An isoleucine ringed by acidic side chains sits on a helix of the target, a bacterial ATPase. Facing it is a 93-residue helical minibinder.

Target sequence: MPGNQYTYSRFIYADADKIYRALTEPGALKTWRVPGEMTAAIHSFQLKVGGGYEMSLFYPGNDTLNTGKTRGKEDRFIARYLSLEVNRKVTEAIRFVTDQPGFEKEMIMEIELSPRANGTMVSITYKNLPEVINPEDNEIGTLSSLKKLAAYVA

Starting binder sequence: SIAEEYERAERELQEAKRQFAQVLKENAKSLQILIRKLKILLDASDGTQPMEALYRLVEREYREHPDNPAIRRLWELVQRQKKAFDRVVELAQ

Computed backbone of the complex, before any changes:
Amino acid sequence: MPGNQYTYSRFIYADADKIYRALTEPGALKTWRVPGEMTAAIHSFQLKVGGGYEMSLFYPGNDTLNTGKTRGKEDRFIARYLSLEVNRKVTEAIRFVTDQPGFEKEMIMEIELSPRANGTMVSITYKNLPEVINPEDNEIGTLSSLKKLAAYVA
Amino acid sequence: SIAEEYERAERELQEAKRQFAQVLKENAKSLQILIRKLKILLDASDGTQPMEALYRLVEREYREHPDNPAIRRLWELVQRQKKAFDRVVELAQ
């Protein structure tokens, strides 16, 4: 269904190889893949097709208005690498660690790197976004993460 | 000169962002959920898609709450920011 795919892009003034390393290193993921004022923990990491990582995102302690997607003030997920195309594309199948209804299907996240004269166009496409996730919240978080990625590789 | 125009547009952009941030700070308690979203987008708004998302969110809030002074001020400021942003992008090409 066309309504389950969302793409967000940012031009980043860095070469694709530098950006690709940031997409595939756990220290970098903890820095850039953390929207807004959230914090993160990576519980496991294995960089190969069929491997992946388990990550938690925590809402700030002073956030009294949000509950997490999985439990309390936490969004916890397992990302499995479906493909790793060096310097070009990373594809992840993401499953939220929860028994809450609406999170049964894996979400797909594709990150594409398109080289340009002075940098790289980075595009993130989500497929099968769980219907219980507000698309506007996902957009805002993704745009925040892309800004942080741009800052990390600057 | 083009260089002087670029510097002026950049100053206008940064001033609009600074004033926008000040309104968010002054209204943080009364608009808590909205302010969190606006702060995230403002921080990212040196990119085209976040600038557009910020503009759309403030426009929607103004349409729904035109009598709220803080939202009205944010609407004025995001329009100034977008105008300056578009000029900076144009001159950088």
């Amino acid at each position: 269904m066309p309504g389950n795919q969302y793409t967000y892009s940012r031009f980043i003034y860095a070469d694709a190889d530098k950006i690709y390393r940031a997409l595939t290193e756990p220290g970098a993921l903890k820095t850039w893949r953390v929207p807004g004022e959230m914090t993160a923990a990576i519980h496991s990491f294995q960089l190969k097709v069929g491997g992946g990582y388990e990550m938690s995102l925590f809402y700030p302690g002073n956030d009294t208005l949000n509950t997490g997607k999985t439990r309390g003030k936490e969004d916890r997920f397992i990302a499995r690498y479906l493909s790793l195309e060096v310097n070009r594309k990373v594809t992840e199948a993401i499953r939220f660690v929860t028994d809450q209804p609406g999170f049964e299907k894996e979400m797909i996240m594709e990150i594409e790197l398109s080289p340009r004269a002075n940098g790289t166009m980075v595009s993130i496409t989500y497929k099968n976004l769980p219907e219980v996730i507000n698309p506007e919240d996902n957009e805002i978080g993704t745009l925040s993460s892309l800004k942080k990625l741009a800052a990390y590789v600057a | 000169s083009i260089a002087e125009e670029y510097e002026r547009a950049e100053r206008e952009l940064q001033e609009a962002k600074r004033q926008f941030a000040q309104v968010l700070k002054e209204n943080a308690k009364s608009l808590q959920i909205l302010i969190r979203k606006l702060k995230i987008l403002l921080d990212a708004s040196d990119g085209t898609q976040p600038m557009e998302a910020l503009y759309r969110l403030v426009e929607r809030e103004y349409r729904e709450h035109p009598d709220n002074p803080a939202i009205r001020r944010l609407w004025e400021l995001v329009q100034r920011q977008k105008k300056a942003f578009d000029r900076v992008v144009e001159l950088a090409q």

That isoleucine, Ile140, meets Ile40 and Leu41 on the binder's helix 2, while helix 3 and the connecting loop cover the neighbouring surface. All structures and effects on binding described here are computed, not measured. Each candidate is made from and compared with the reference, the best design so far.

## Candidate 1: along helix 2

I33V/R36Q/A44V is a poorer predicted binder than the starting design. Val33 still rests against target Leu65, but Gln36 trades a salt bridge with target Asp63 for hydrogen bonds to Asp63 and Asn66. Val44 reaches target Leu143 as well as Lys147, yet loses alanine's backbone hydrogen bond to Arg10. New hydrogen bonds from binder Asp43 and Gln49 apparently do not compensate.

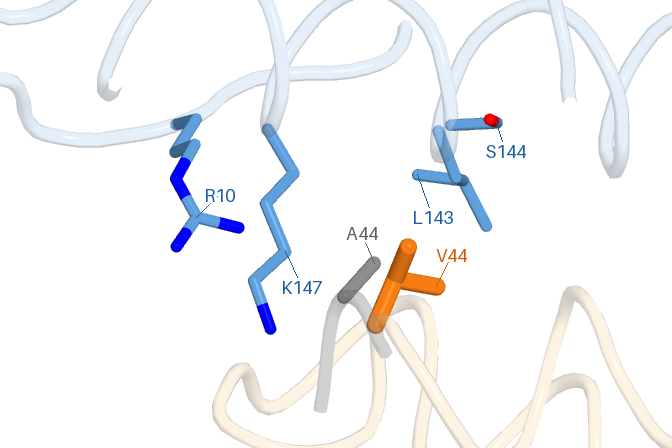
A44V beside target Arg10, Leu143, Ser144 and Lys147, with the old side chain gray, the new one orange and target residues blue. These views use one predicted model apiece and draw its polar contacts as dashes; a bond that most other predictions lack is treated as absent in the text.

## Candidate 2: loop position 46

With D46Y, predicted affinity falls sharply. In the reference, Asp46 forms salt bridges with target Arg10 and Lys147; the variant cannot be placed on the target with confidence. Losing the negative charge and adding a bulky ring may both contribute.

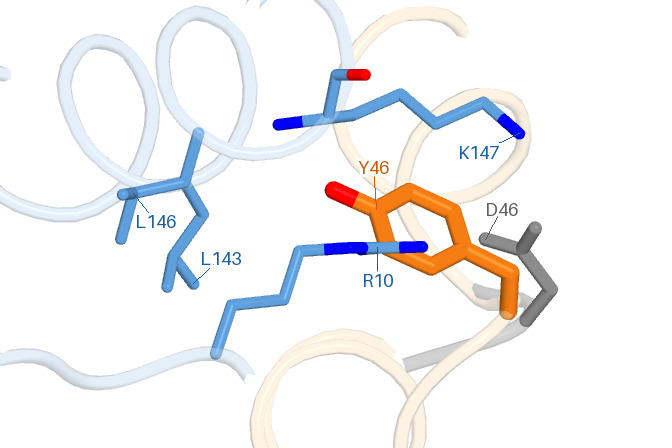
D46Y laid onto the reference pose, near target Arg10, Leu143 and Lys147.

## Candidate 3: positions 37, 49 and 56

K37R/Q49F/R56K is predicted to be strongly deleterious. Originally, Lys37 pairs with target Glu136 and Asp137, Arg56 pairs with Glu139, and Gln49 hydrogen-bonds to the backbone of target Ser9. The charges are conserved, which makes phenylalanine, unable to form that hydrogen bond, a plausible culprit. With no reliable pose and simultaneous changes, this remains a guess.

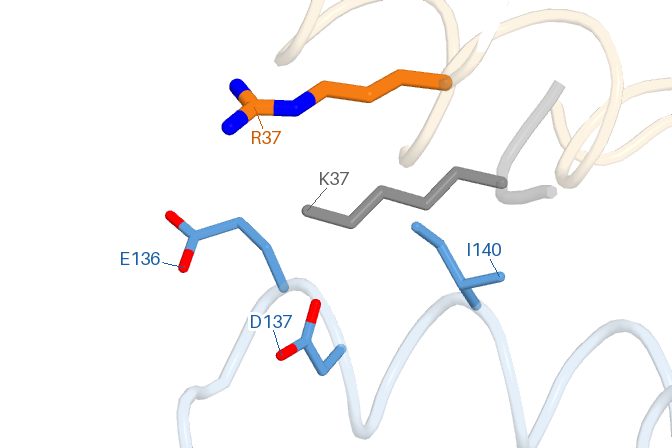
K37R with target Glu136, Asp137 and Ile140.

## Candidate 4: the loop and helix 3

D46S/Q49P/A53S gives a far poorer predicted binder. No dependable complex emerges, but serine cannot replace the charge of Asp46, and proline lacks the amide that Gln49 offers the target strand. Ala53 only grazes target Glu139 and Leu143 in the reference, so its replacement may matter less.

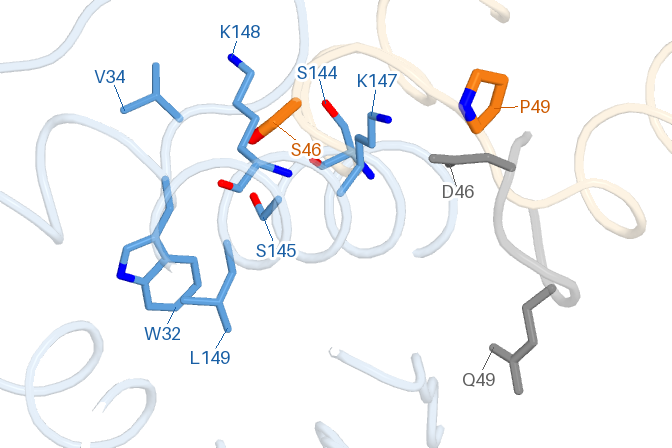
Q49P and D46S laid onto the reference pose, with target residues including Trp32, Val34, Ser144 and Lys147.

## Candidate 5: glutamate at 41

Predicted affinity falls steeply with L41E. Leucine makes a hydrophobic contact with target Ile140, whereas the glutamate variant has no convincing binding mode. A carboxylate is probably costly to bury here, especially near target Glu136 and Glu139.

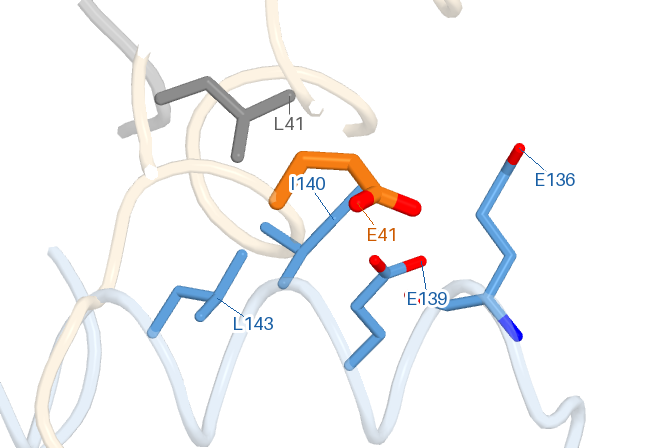
L41E laid onto the reference pose, among target Glu136, Glu139, Ile140 and Leu143.

## Candidate 6: alanine at 50

P50A is predicted to be beneficial, and the candidate becomes the reference. Both proline and alanine lie against target Leu143, so the contacts do not explain the gain. Alanine may let the early part of helix 3 settle more comfortably while keeping a small nonpolar surface.

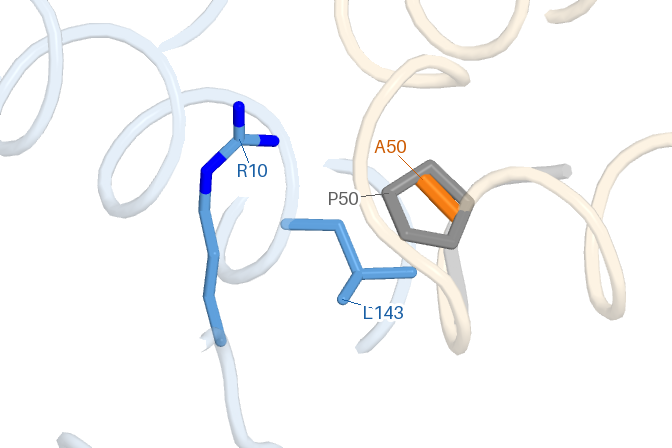
P50A with target Arg10 and Leu143.

## Candidate 7: positions 41, 50 and 57

L41A/A50S/L57H is a much poorer predicted binder than the new reference. Its placement is uncertain, so we reason from the old contacts. Alanine offers target Ile140 less surface, serine brings a hydroxyl toward Leu143, and histidine replaces a leucine that only brushes Glu136. Weakened hydrophobic packing is a likely cause, though the shares cannot be separated.

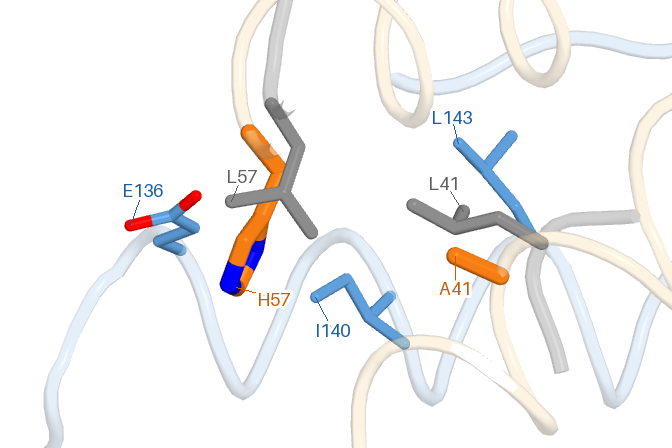
L57H and L41A with target Glu136, Ile140 and Leu143.

## Candidate 8: positions 33, 36 and 56

After I33W/R36L/R56N, predicted affinity falls. Despite its size, Trp33 makes less contact with target Leu65 than isoleucine does. Leu36 gives up the salt bridge to target Asp63, and Asn56 loses the one to Glu139. Each substitution weakens an interaction, and neutral side chains seem ill suited to these acidic partners.

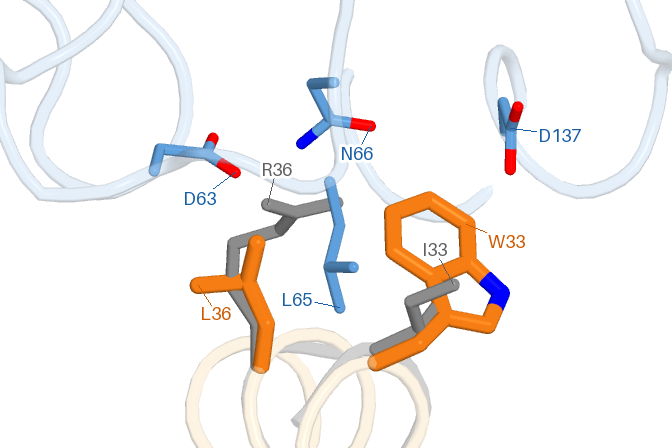
R36L and I33W with target Asp63, Leu65, Asn66 and Asp137.

## Candidate 9: helix 1

Q19E is predicted to be neutral and is not kept. Neither glutamine nor glutamate makes a lasting contact with the target, so the added charge is probably too remote to matter.

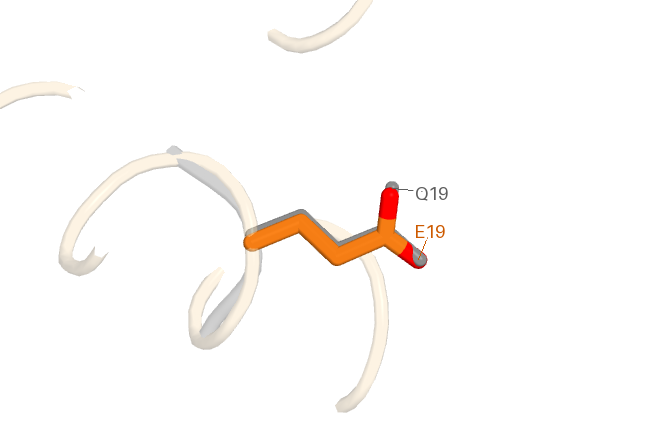
Q19E, with no target residue close enough to draw.

## Candidate 10: positions 33, 41 and 47

A large fall in predicted affinity follows I33V/L41F/G47D, and no trustworthy pose remains. Phenylalanine is hydrophobic but may fit poorly where leucine meets target Ile140. Aspartate could strain the loop where Gly47 skims target Arg10, and valine shortens the side chain facing Leu65. None of these effects is isolated.

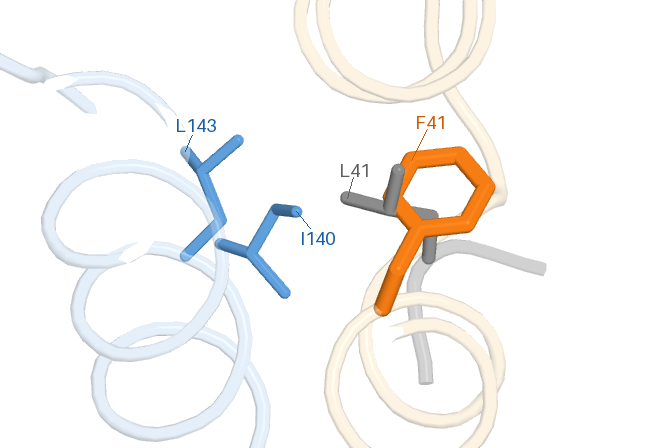
L41F with target Ile140 and Leu143.

## Candidate 11: positions 35, 48 and 92

I35V/T48E/A92S is a better predicted binder, and all three substitutions are carried forward. They lie in helices 2, 3 and 4 respectively, and none touches the target consistently before or after. The contacts therefore offer no explanation; an effect on the binder's own fold or overall charge is possible.

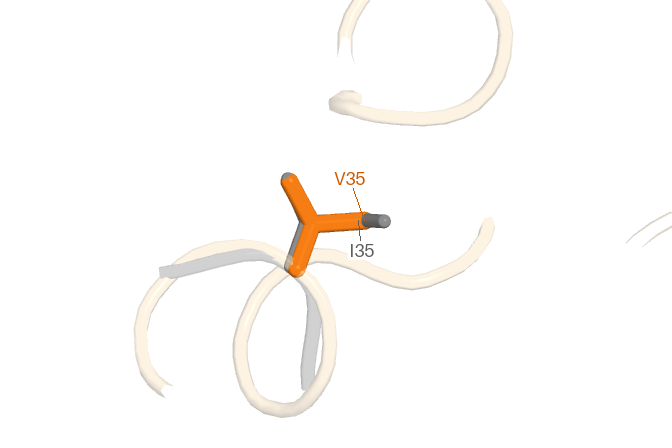
I35V, with no target residue within drawing distance.

## Candidate 12: proline at 32

Predicted affinity rises with Q32P, which joins the reference. Gln32 touches target Leu65 in the starting design but has no persistent contact by this stage. Proline sets its compact nonpolar ring against that leucine, which may explain the gain. Although proline often disrupts helices, it can be tolerated near their beginnings, as it appears to be in helix 2.

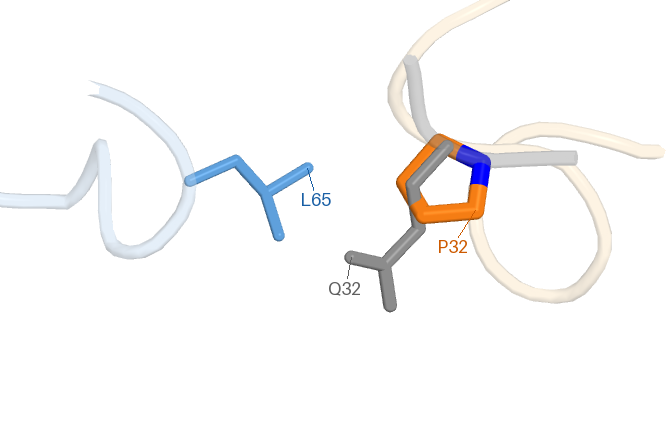
Q32P with target Leu65.

## Candidate 13: leucine at 46

D46L is predicted to be deleterious. The loop residue loses its salt bridges to target Arg10 and Lys147, keeping only a glancing contact with Arg10. Binder Asp43 now pairs with Lys147, perhaps softening the loss. Together with D46Y, this suggests that the basic patch favors a carboxylate over hydrophobic bulk.

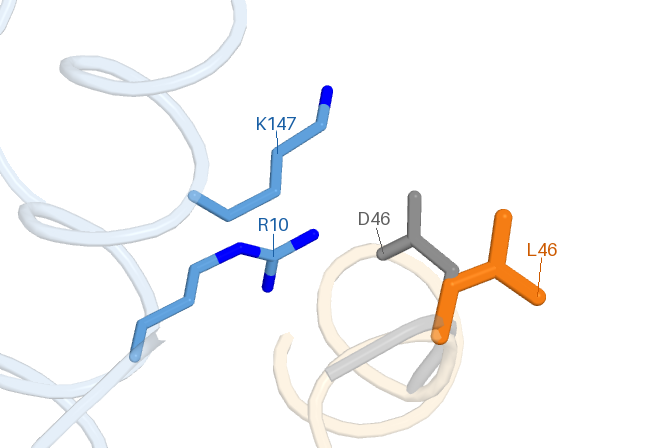
D46L with target Arg10 and Lys147.

## Candidate 14: methionine at 60

R60M leaves predicted affinity about unchanged, and the reference keeps arginine. The salt bridge from this helix 3 position to target Glu136 disappears, as do the contacts of binder Pro32 with Leu65 and binder Lys37 with Asp137. Why these losses cost so little is unclear, but a modelled salt bridge is evidently not always needed.

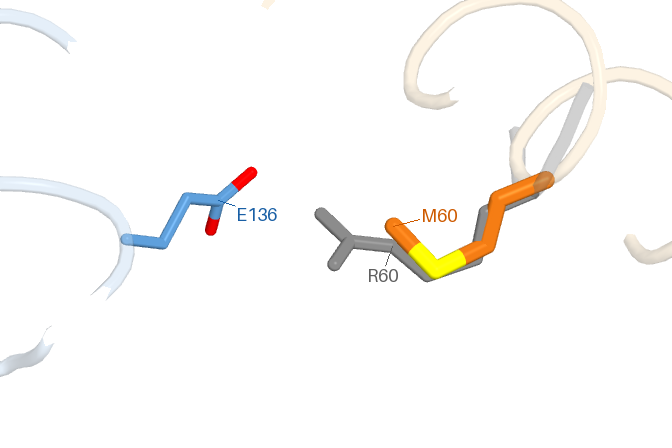
R60M with target Glu136.

## Candidate 15: phenylalanine at 37

K37F makes a poorer predicted binder. From helix 2, lysine lays its aliphatic stem on target Ile140 while its charged tip pairs with Glu136 and Asp137. Phenylalanine preserves only the packing, which points to the charge as the missing ingredient.

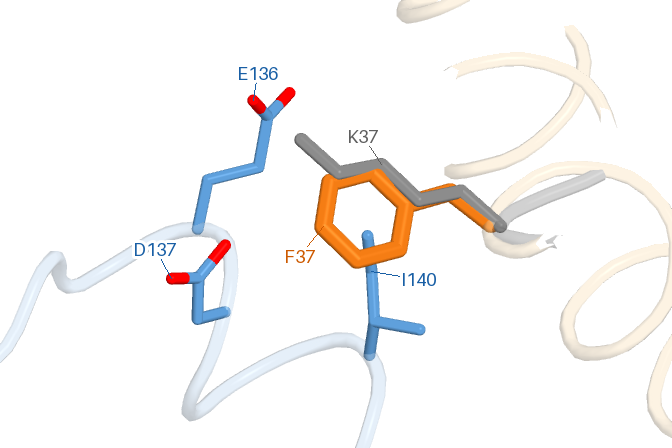
K37F with target Glu136, Asp137 and Ile140.

## Candidate 16: serine at 41

With L41S, predicted affinity falls. Serine scarcely reaches target Ile140, and the loosening spreads along helix 2: binder Ile40 loses its packing against Ser144, and Ala44 against Lys147. Leucine thus seems to seat this stretch of helix, consistent with the poorer predictions for every candidate that replaces it.

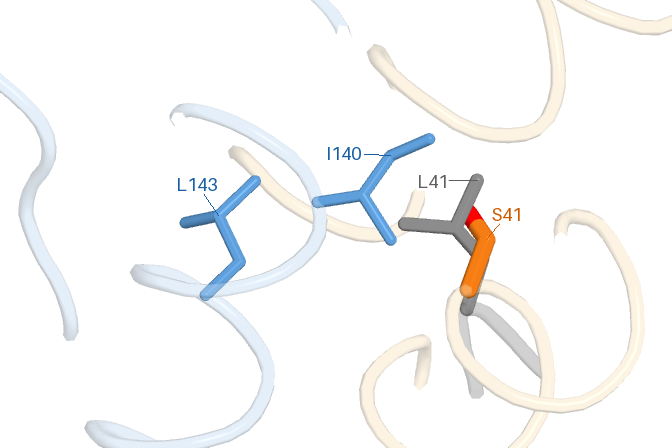
L41S with target Ile140 and Leu143.

## The resulting design

The best design is candidate 12, which carries Q32P/I35V/T48E/P50A/A92S. It is a far better predicted binder than the start, with a confidently modelled interface.

Final binder sequence: SIAEEYERAERELQEAKRQFAQVLKENAKSLPILVRKLKILLDASDGEQAMEALYRLVEREYREHPDNPAIRRLWELVQRQKKAFDRVVELSQ

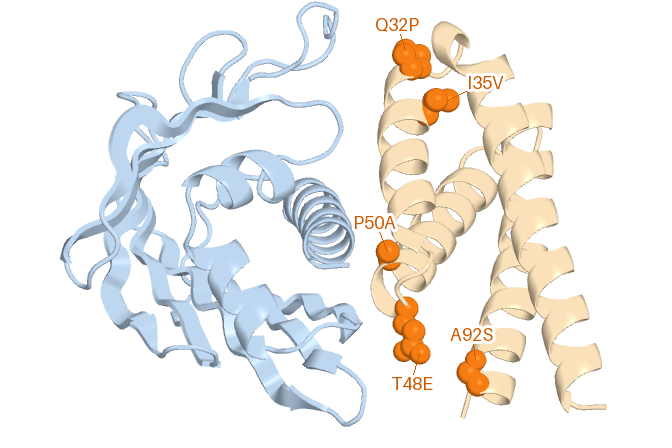
The whole final complex, with the target pale blue, the binder pale orange and side chains that differ from the start as orange spheres.

## What this target wants

The predictions favor an aliphatic centre bordered by complementary charges. Single substitutions give the clearest support to binder Leu41 against target Ile140, Lys37 beside target Glu136 and Asp137, and Asp46 between target Arg10 and Lys147. They also favor compact nonpolar side chains at binder position 50, where alanine meets Leu143, and position 32, where proline meets Leu65.

Binder Ile33, Arg36, Ala44, Gln49 and Arg56 look worth keeping, although they are changed only in combinations. Ile40 is central but untested, and Arg60 appears replaceable. The changes to avoid, by these predictions, are a polar or charged residue at binder position 41 and the exchange of the charge at 37 or 46 for hydrophobic bulk.